# Fitting an antibody to a mixed hydrophobic and charged site

This site on a Spi protease inhibitor domain-containing protein from Prevotella sp. 885 mixes oily side chains with charged ones across helices and loops. A binder has to cover phenylalanines and leucines while leaving the neighboring aspartate and lysines access to water or a polar partner.

Target sequence: MVVSLFFRKFAAKIRLMQVSKKILNFVSENLGSAYSVSPIGEMDGDSCFSAYIKNEKTGFPVALVLDSNGKITDFEGFLALDVIASFKKN

Starting antibody Fv: VH: QVQLQQSGPELVRPGVSVKISCKGSGYDFTDLYIHWVKQSHAESLEWIGVIVTVLDFINYNQKFKDKATMTVDISSSTAYLELARLTSEDSAIYYCARGNYYINGLDYWGQGTLVTVSS VL: DIVMTQTPKFLLVSAGDKVTITCKASQSVSNYLTWYQQKPGQSPKLLIYYASNRYAGVPDRFTGSGYGTDFTFTISTVQAEDLAVYFCQQLFASPATFGGGTKVEIK

All structures and outcomes here are predictions, with no measurements behind them. H: and L: mark the antibody's heavy and light chains, each numbered sequentially; unprefixed residues belong to the target.

The starting design covers a helical stretch from Phe78 to Lys89 and a loop bearing Lys57 and Phe60. Each candidate is built from, and compared with, the best design so far.

## Candidate 1: L:Asn31→Ile

L:Asn31, in CDR-L1, only grazes Val2. In summary, the change is predicted to be neutral, and it is not kept. Isoleucine rests against Val2, but this contact is probably too peripheral to matter.

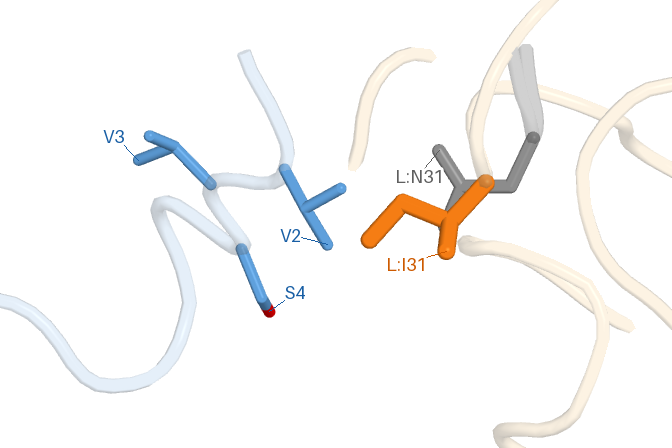
L:Asn31→Ile near Val2, Val3 and Ser4, with the old side chain gray, the new one orange and target residues blue. Dashes in these pictures mark polar contacts in a single prediction; only those that persist from model to model count as bonds in the text.

## Candidate 2: H:Leu55→Pro/H:Phe57→Leu

In CDR-H2, H:Leu55 covers Leu81, Ile84, Ala85 and Lys88, while H:Phe57 meets Phe60 and Leu81. The model expects binding to fall sharply. No reliable pose emerges. Both replacements offer less hydrophobic surface, and proline may distort the loop, but their effects cannot be separated.

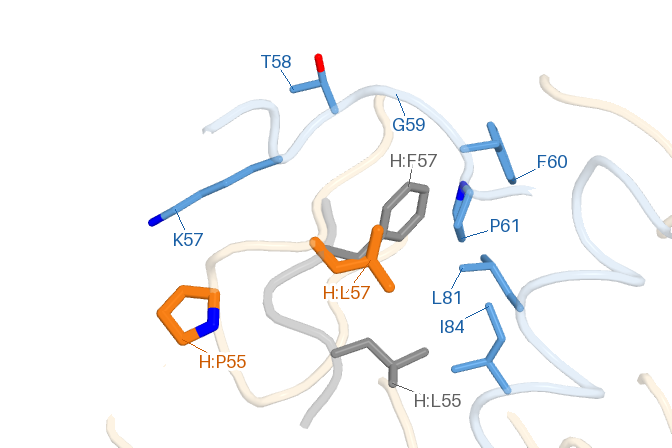
H:Leu55→Pro/H:Phe57→Leu overlaid on the earlier pose, near Phe60, Leu81 and Ile84.

## Candidate 3: H:Asp56→Tyr/L:Leu91→Asn

H:Asp56 in CDR-H2 forms a salt bridge with Lys57, and L:Leu91 in CDR-L3 brushes Phe78. The computed binding call is much weakened. The antibody's placement becomes uncertain. Losing the charge pair or putting an amide beside Phe78 could be responsible.

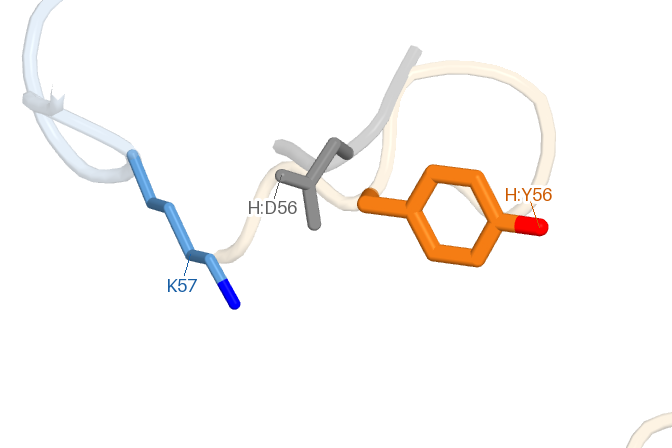
H:Asp56→Tyr overlaid on the earlier pose, beside Lys57.

## Candidate 4: H:Asp56→Gln/H:Tyr101→Asn

H:Asp56 pairs with Lys57, while H:Tyr101 in CDR-H3 lies along Asp82, Ala85, Ser86 and Lys89. These changes render the modelled binder less sticky. Without a dependable pose, the lost charge and the shorter reach along the helix are only plausible causes.

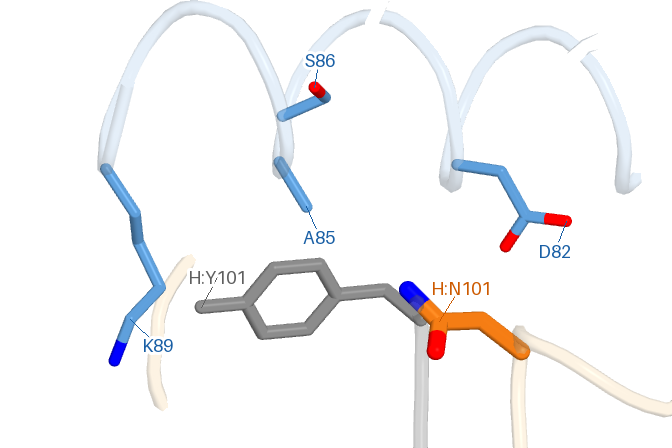
H:Tyr101→Asn near Asp82, Ala85, Ser86 and Lys89.

## Candidate 5: H:Tyr101→Pro

Here the tyrosine spanning Asp82 to Lys89 changes alone. The prediction amounts to a setback. The new contacts cannot be read with confidence, but proline likely covers less of the helix and may constrain CDR-H3.

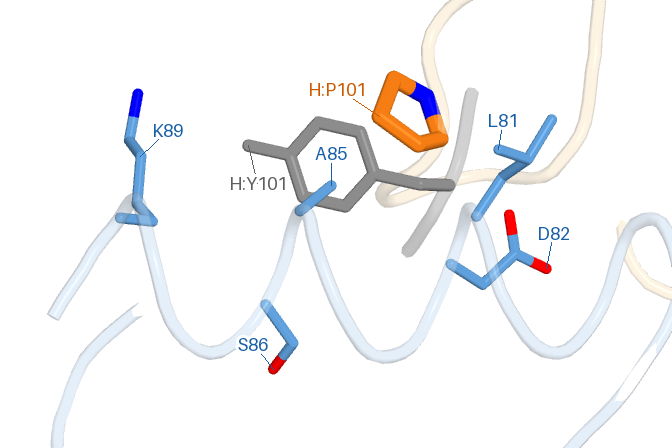
H:Tyr101→Pro near Leu81, Asp82, Ala85, Ser86 and Lys89.

## Candidate 6: H:Asn59→His/H:Tyr101→Trp

H:Asn59 in CDR-H2 leans on Phe60, and H:Tyr101 on the helix. For this pair, binding is expected to fall. The model finds no convincing arrangement. Either larger side chain might fit poorly, so tryptophan cannot be singled out.

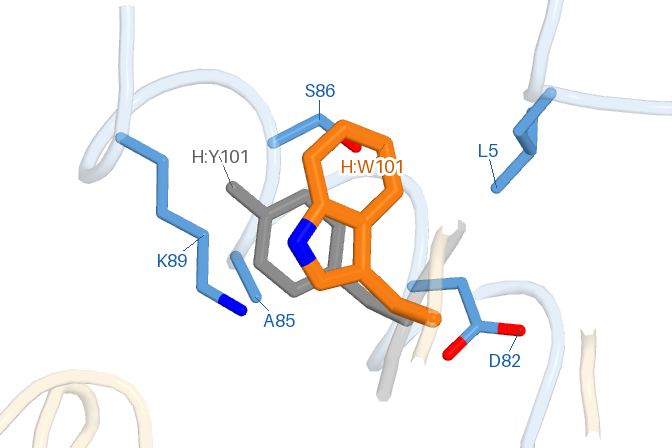
H:Tyr101→Trp near Leu5, Asp82, Ala85, Ser86 and Lys89.

## Candidate 7: H:Val50→Phe

H:Val50, in CDR-H2, makes glancing contact with Phe78. The call on predicted binding is greatly weakened. No trustworthy pose results; the ring probably needs more room than this position offers. The starting design remains the best so far.

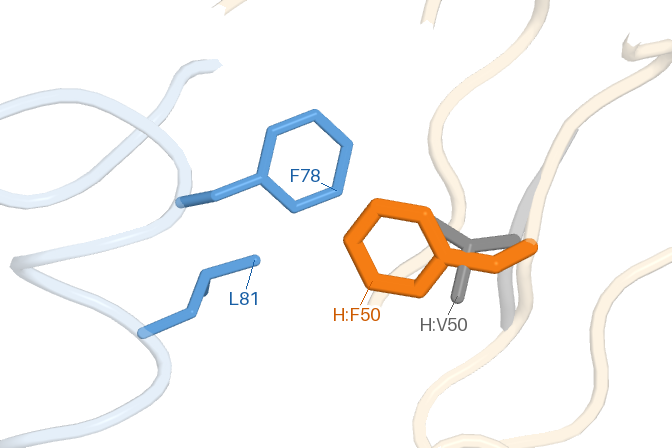
H:Val50→Phe overlaid on the earlier pose, near Phe78 and Leu81.

## Candidate 8: H:Asp28→Thr/H:Val54→Leu/H:Asn104→His

H:Asp28 in CDR-H1 has no lasting target contact, H:Val54 in CDR-H2 touches Lys88, and H:Asn104 in CDR-H3 hydrogen-bonds to Asp82. Together the changes make the binder stickier in the model, and all three carry forward.

H:Leu54 reaches Ala85, Lys88 and Lys89, plausibly using the lysines' hydrocarbon stems. H:His104 keeps the hydrogen bond and adds packing against Phe78 and Asp82. H:Phe57 picks up Pro61, while H:Thr28 stays uninvolved. Broader packing with the polar bond intact likely helps, though no single change can take the credit.

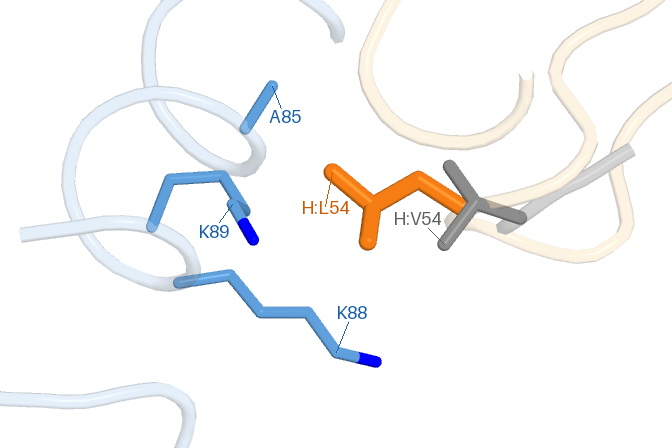
H:Val54→Leu near Ala85, Lys88 and Lys89.

## Candidate 9: H:Asp56→Ile/H:Tyr101→Val/L:Leu91→Tyr

The outgoing residues pair with Lys57, line the helix and skim Phe78, respectively. Overall, this is a large predicted setback. The pose is unresolved, leaving lost charge, reduced helix coverage and crowding near Phe78 as possible causes.

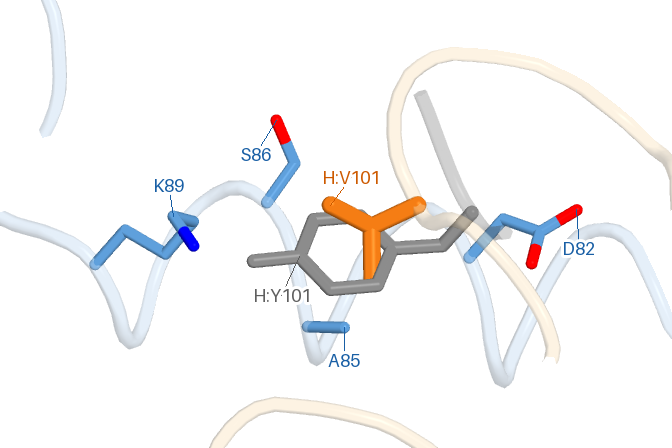
H:Tyr101→Val near Asp82, Ala85, Ser86 and Lys89.

## Candidate 10: L:Tyr32→Gln

L:Tyr32, in CDR-L1, sits against Leu79. The model expects binding to rise, and the change is kept. Glutamine holds the Leu79 contact, and H:His104 now reaches that leucine too. The slimmer side chain may let CDR-H3 settle closer.

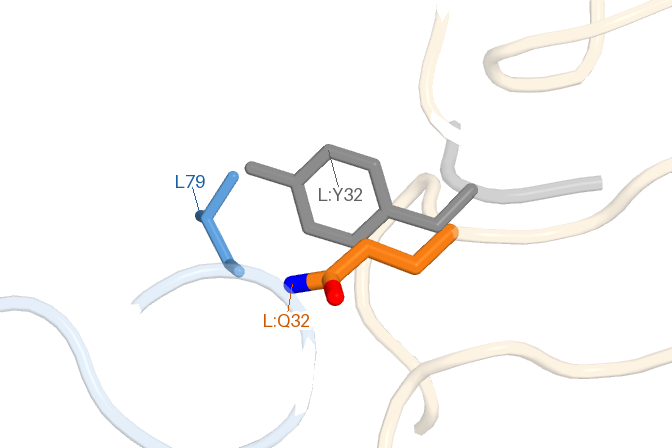
L:Tyr32→Gln beside Leu79.

## Candidate 11: H:Tyr33→Asn/L:Phe92→Tyr

H:Tyr33 in CDR-H1 covers Leu81, Asp82 and Ala85, hydrogen-bonding to the first two backbones and the Asp82 side chain. L:Phe92 in CDR-L3 grazes Gly77 and Phe78. Computed binding is weakened relative to the best design so far.

H:Asn33 scarcely reaches Asp82, and H:Tyr101 loses Lys89, while L:Tyr92 touches what phenylalanine did. The shortened H:33 side chain therefore seems the likelier cause.

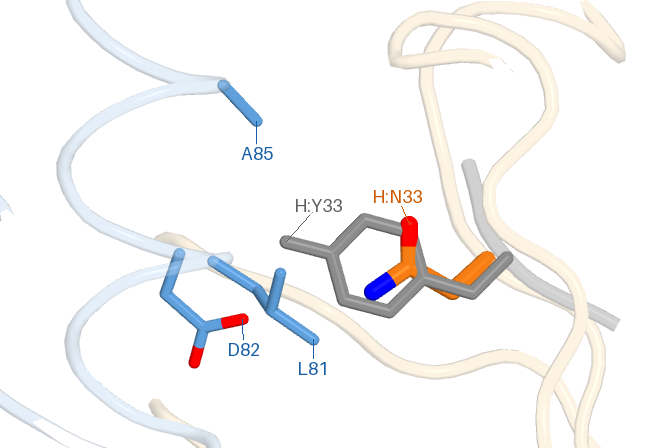
H:Tyr33→Asn near Leu81, Asp82 and Ala85.

## Candidate 12: H:Tyr33→Phe/H:Leu106→Phe

H:Tyr33 supplies both packing and hydrogen bonds around Leu81 and Asp82; H:Leu106 in CDR-H3 has no steady partner on the target. The pair renders the binder stickier by prediction, and both changes stay.

H:Phe33 gives up the hydrogen bonds but still covers Leu81 and Ala85. Alongside candidate 11, this suggests that the ring matters more than the hydroxyl, whose bonds may only repay the cost of shedding water. H:Phe106 remains off the interface but could contribute by supporting the loop.

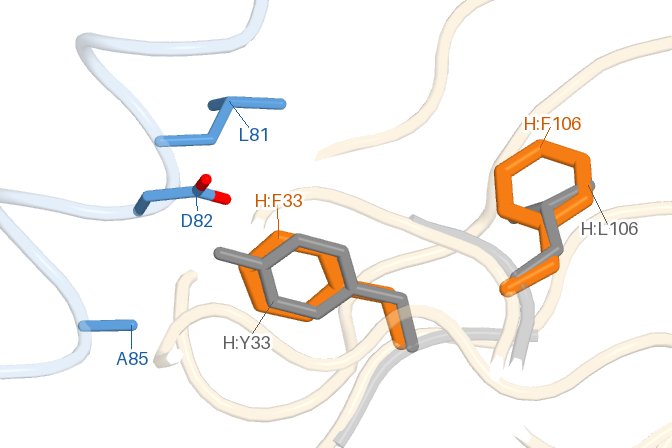
H:Tyr33→Phe/H:Leu106→Phe, with Leu81, Asp82 and Ala85.

## Candidate 13: L:Ser94→Trp

L:Ser94, in CDR-L3, nestles against Phe60 and Phe78. In short, the model predicts a major setback. Tryptophan adds Gly77 and Leu81, and H:Leu55 gains Lys88. However, H:Leu55 loses Leu81, and H:Asn59 loses its hydrogen bond to the Thr58 backbone. The bulky ring apparently makes its contacts by displacing better ones.

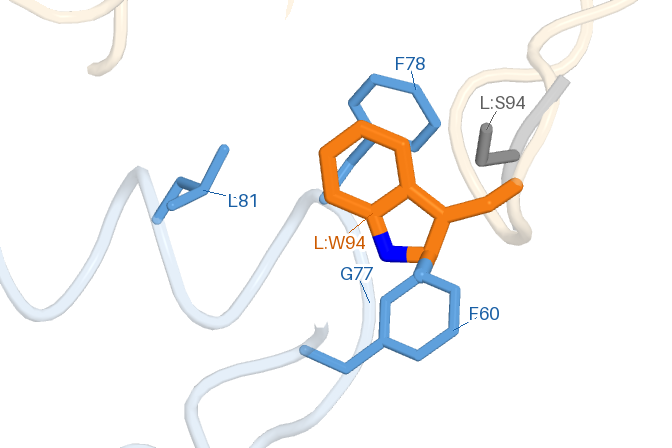
L:Ser94→Trp among Phe60, Gly77, Phe78 and Leu81.

## Candidate 14: H:Phe33→Val/L:Ala96→Trp

H:Phe33 covers Leu81 and Ala85, and L:Ala96 in CDR-L3 abuts Phe78. Binding is expected to drop steeply. No clear binding mode survives, perhaps because one change removes a useful ring while the other forces a ring into a tight space.

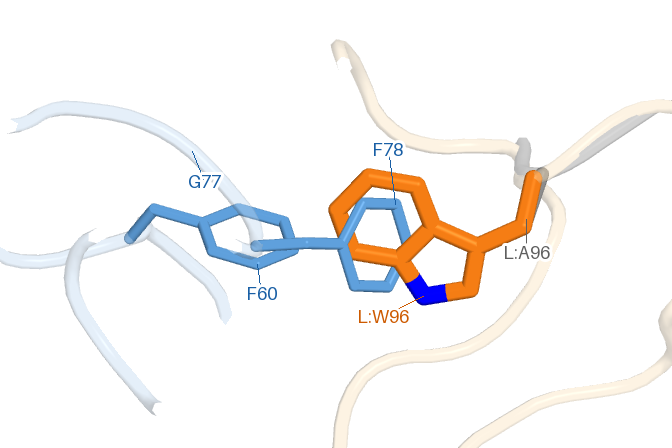
L:Ala96→Trp overlaid on the earlier pose, near Phe60, Gly77 and Phe78.

## Candidate 15: H:Ile58→Leu

H:Ile58, in CDR-H2, lightly touches Lys57 and Thr58. The predicted binding call is essentially unchanged, so isoleucine stays. Leucine makes the same faint contacts, consistent with a conservative swap at the interface's edge.

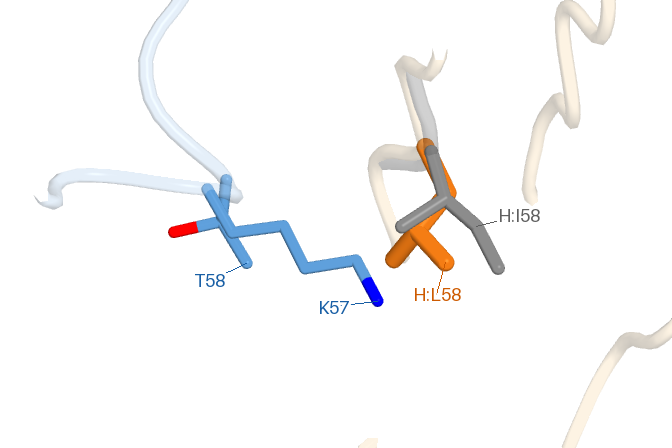
H:Ile58→Leu near Lys57 and Thr58.

## Candidate 16: H:Tyr101→Arg

H:Tyr101 now lies on Asp82, Ala85 and Ser86. Arginine leaves the modelled binder about as sticky as before and is not adopted. It covers the same residues, while H:Phe33 gains Asp82 and H:Leu55 gains Ala85. Unlike proline, its long chain and flat tip can apparently stand in for tyrosine.

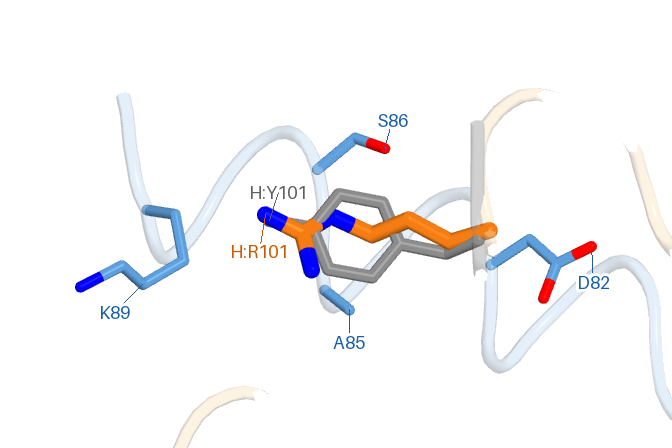
H:Tyr101→Arg near Asp82, Ala85, Ser86 and Lys89.

## Candidate 17: H:Phe57→Tyr/L:Leu91→Pro/L:Ala96→Arg

H:Phe57 bridges Phe60, Pro61 and Leu81, and both light-chain residues press on Phe78. The computed result is a severe setback. The pose is too uncertain to interpret, but a buried hydroxyl, a kinked loop or a charge beside Phe78 could each hurt.

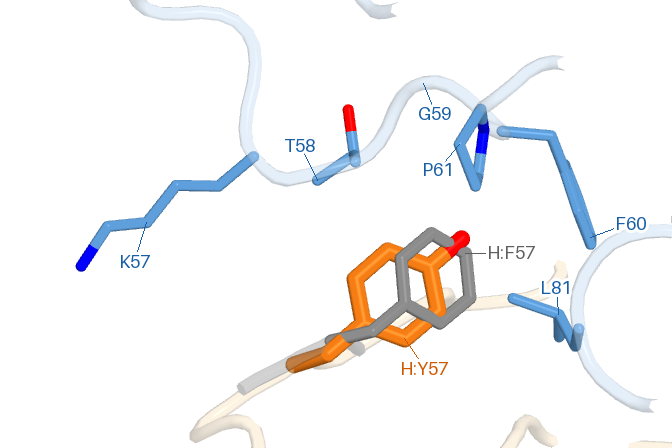
H:Phe57→Tyr overlaid on the earlier pose, near Phe60, Pro61 and Leu81.

## Candidate 18: H:Val50→Tyr/H:Leu54→Glu

H:Val50 just reaches Phe78, while H:Leu54 spans Ala85, Lys88 and Lys89. The model expects binding to fall a long way.

The antibody shifts: H:Tyr50 meets Phe60 and Leu81, and H:Glu54 forms a salt bridge with Lys88. Despite further new contacts, including a backbone hydrogen bond from H:Thr30 to Lys88, H:Leu55 loses Leu81 and Ile84, and H:Phe57 loses Phe60. The gains seemingly cannot replace that hydrophobic fit.

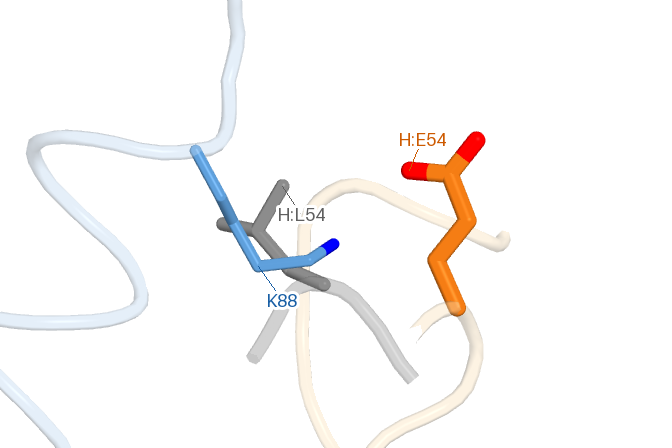
H:Leu54→Glu beside Lys88, with the earlier binder overlaid on the new pose.

## The final design

Candidate 12 is the best overall, predicted to bind far better than the start and with a confidently modelled interface. It carries H:Asp28→Thr/H:Tyr33→Phe/H:Val54→Leu/H:Asn104→His/H:Leu106→Phe/L:Tyr32→Gln.

Final sequence: VH: QVQLQQSGPELVRPGVSVKISCKGSGYTFTDLFIHWVKQSHAESLEWIGVIVTLLDFINYNQKFKDKATMTVDISSSTAYLELARLTSEDSAIYYCARGNYYIHGFDYWGQGTLVTVSS VL: DIVMTQTPKFLLVSAGDKVTITCKASQSVSNQLTWYQQKPGQSPKLLIYYASNRYAGVPDRFTGSGYGTDFTFTISTVQAEDLAVYFCQQLFASPATFGGGTKVEIK

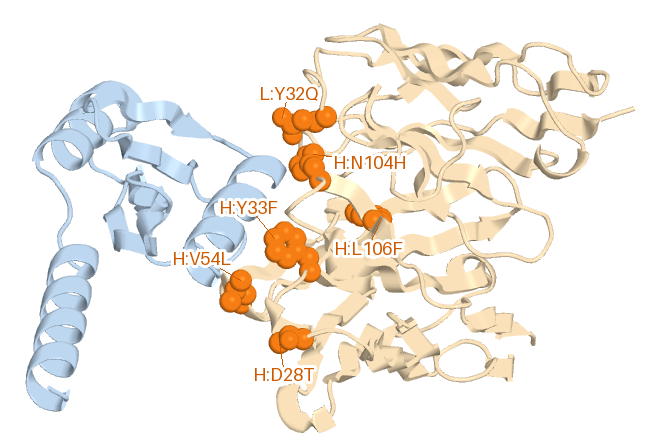
The final complex, with the target pale blue, the binder pale orange and side chains that differ from the start as orange spheres.

## What this target wants

The predictions favor hydrophobic cover over the helix and adjoining loop: a ring at H:33 on Leu81 and Ala85, leucines at H:54 and H:55, and phenylalanine at H:57 against Phe60 and Pro61. At H:101, tyrosine or arginine supplies the reach along the helix.

Polar groups fit where they have partners: H:His104 with Asp82, H:Asn59 with the Thr58 backbone, and H:Asp31 in a salt bridge with Lys89. Beside Leu79, glutamine is favored over tyrosine at L:32.

The predictions argue against large rings near Phe78, at H:50, L:94 and probably L:96, and against proline at H:101. Shortening H:33 or removing the H:Asp56 charge also looks risky, though those changes only appear in combination. Added contacts are a poor trade when they cost the existing fit around Phe60 and Leu81.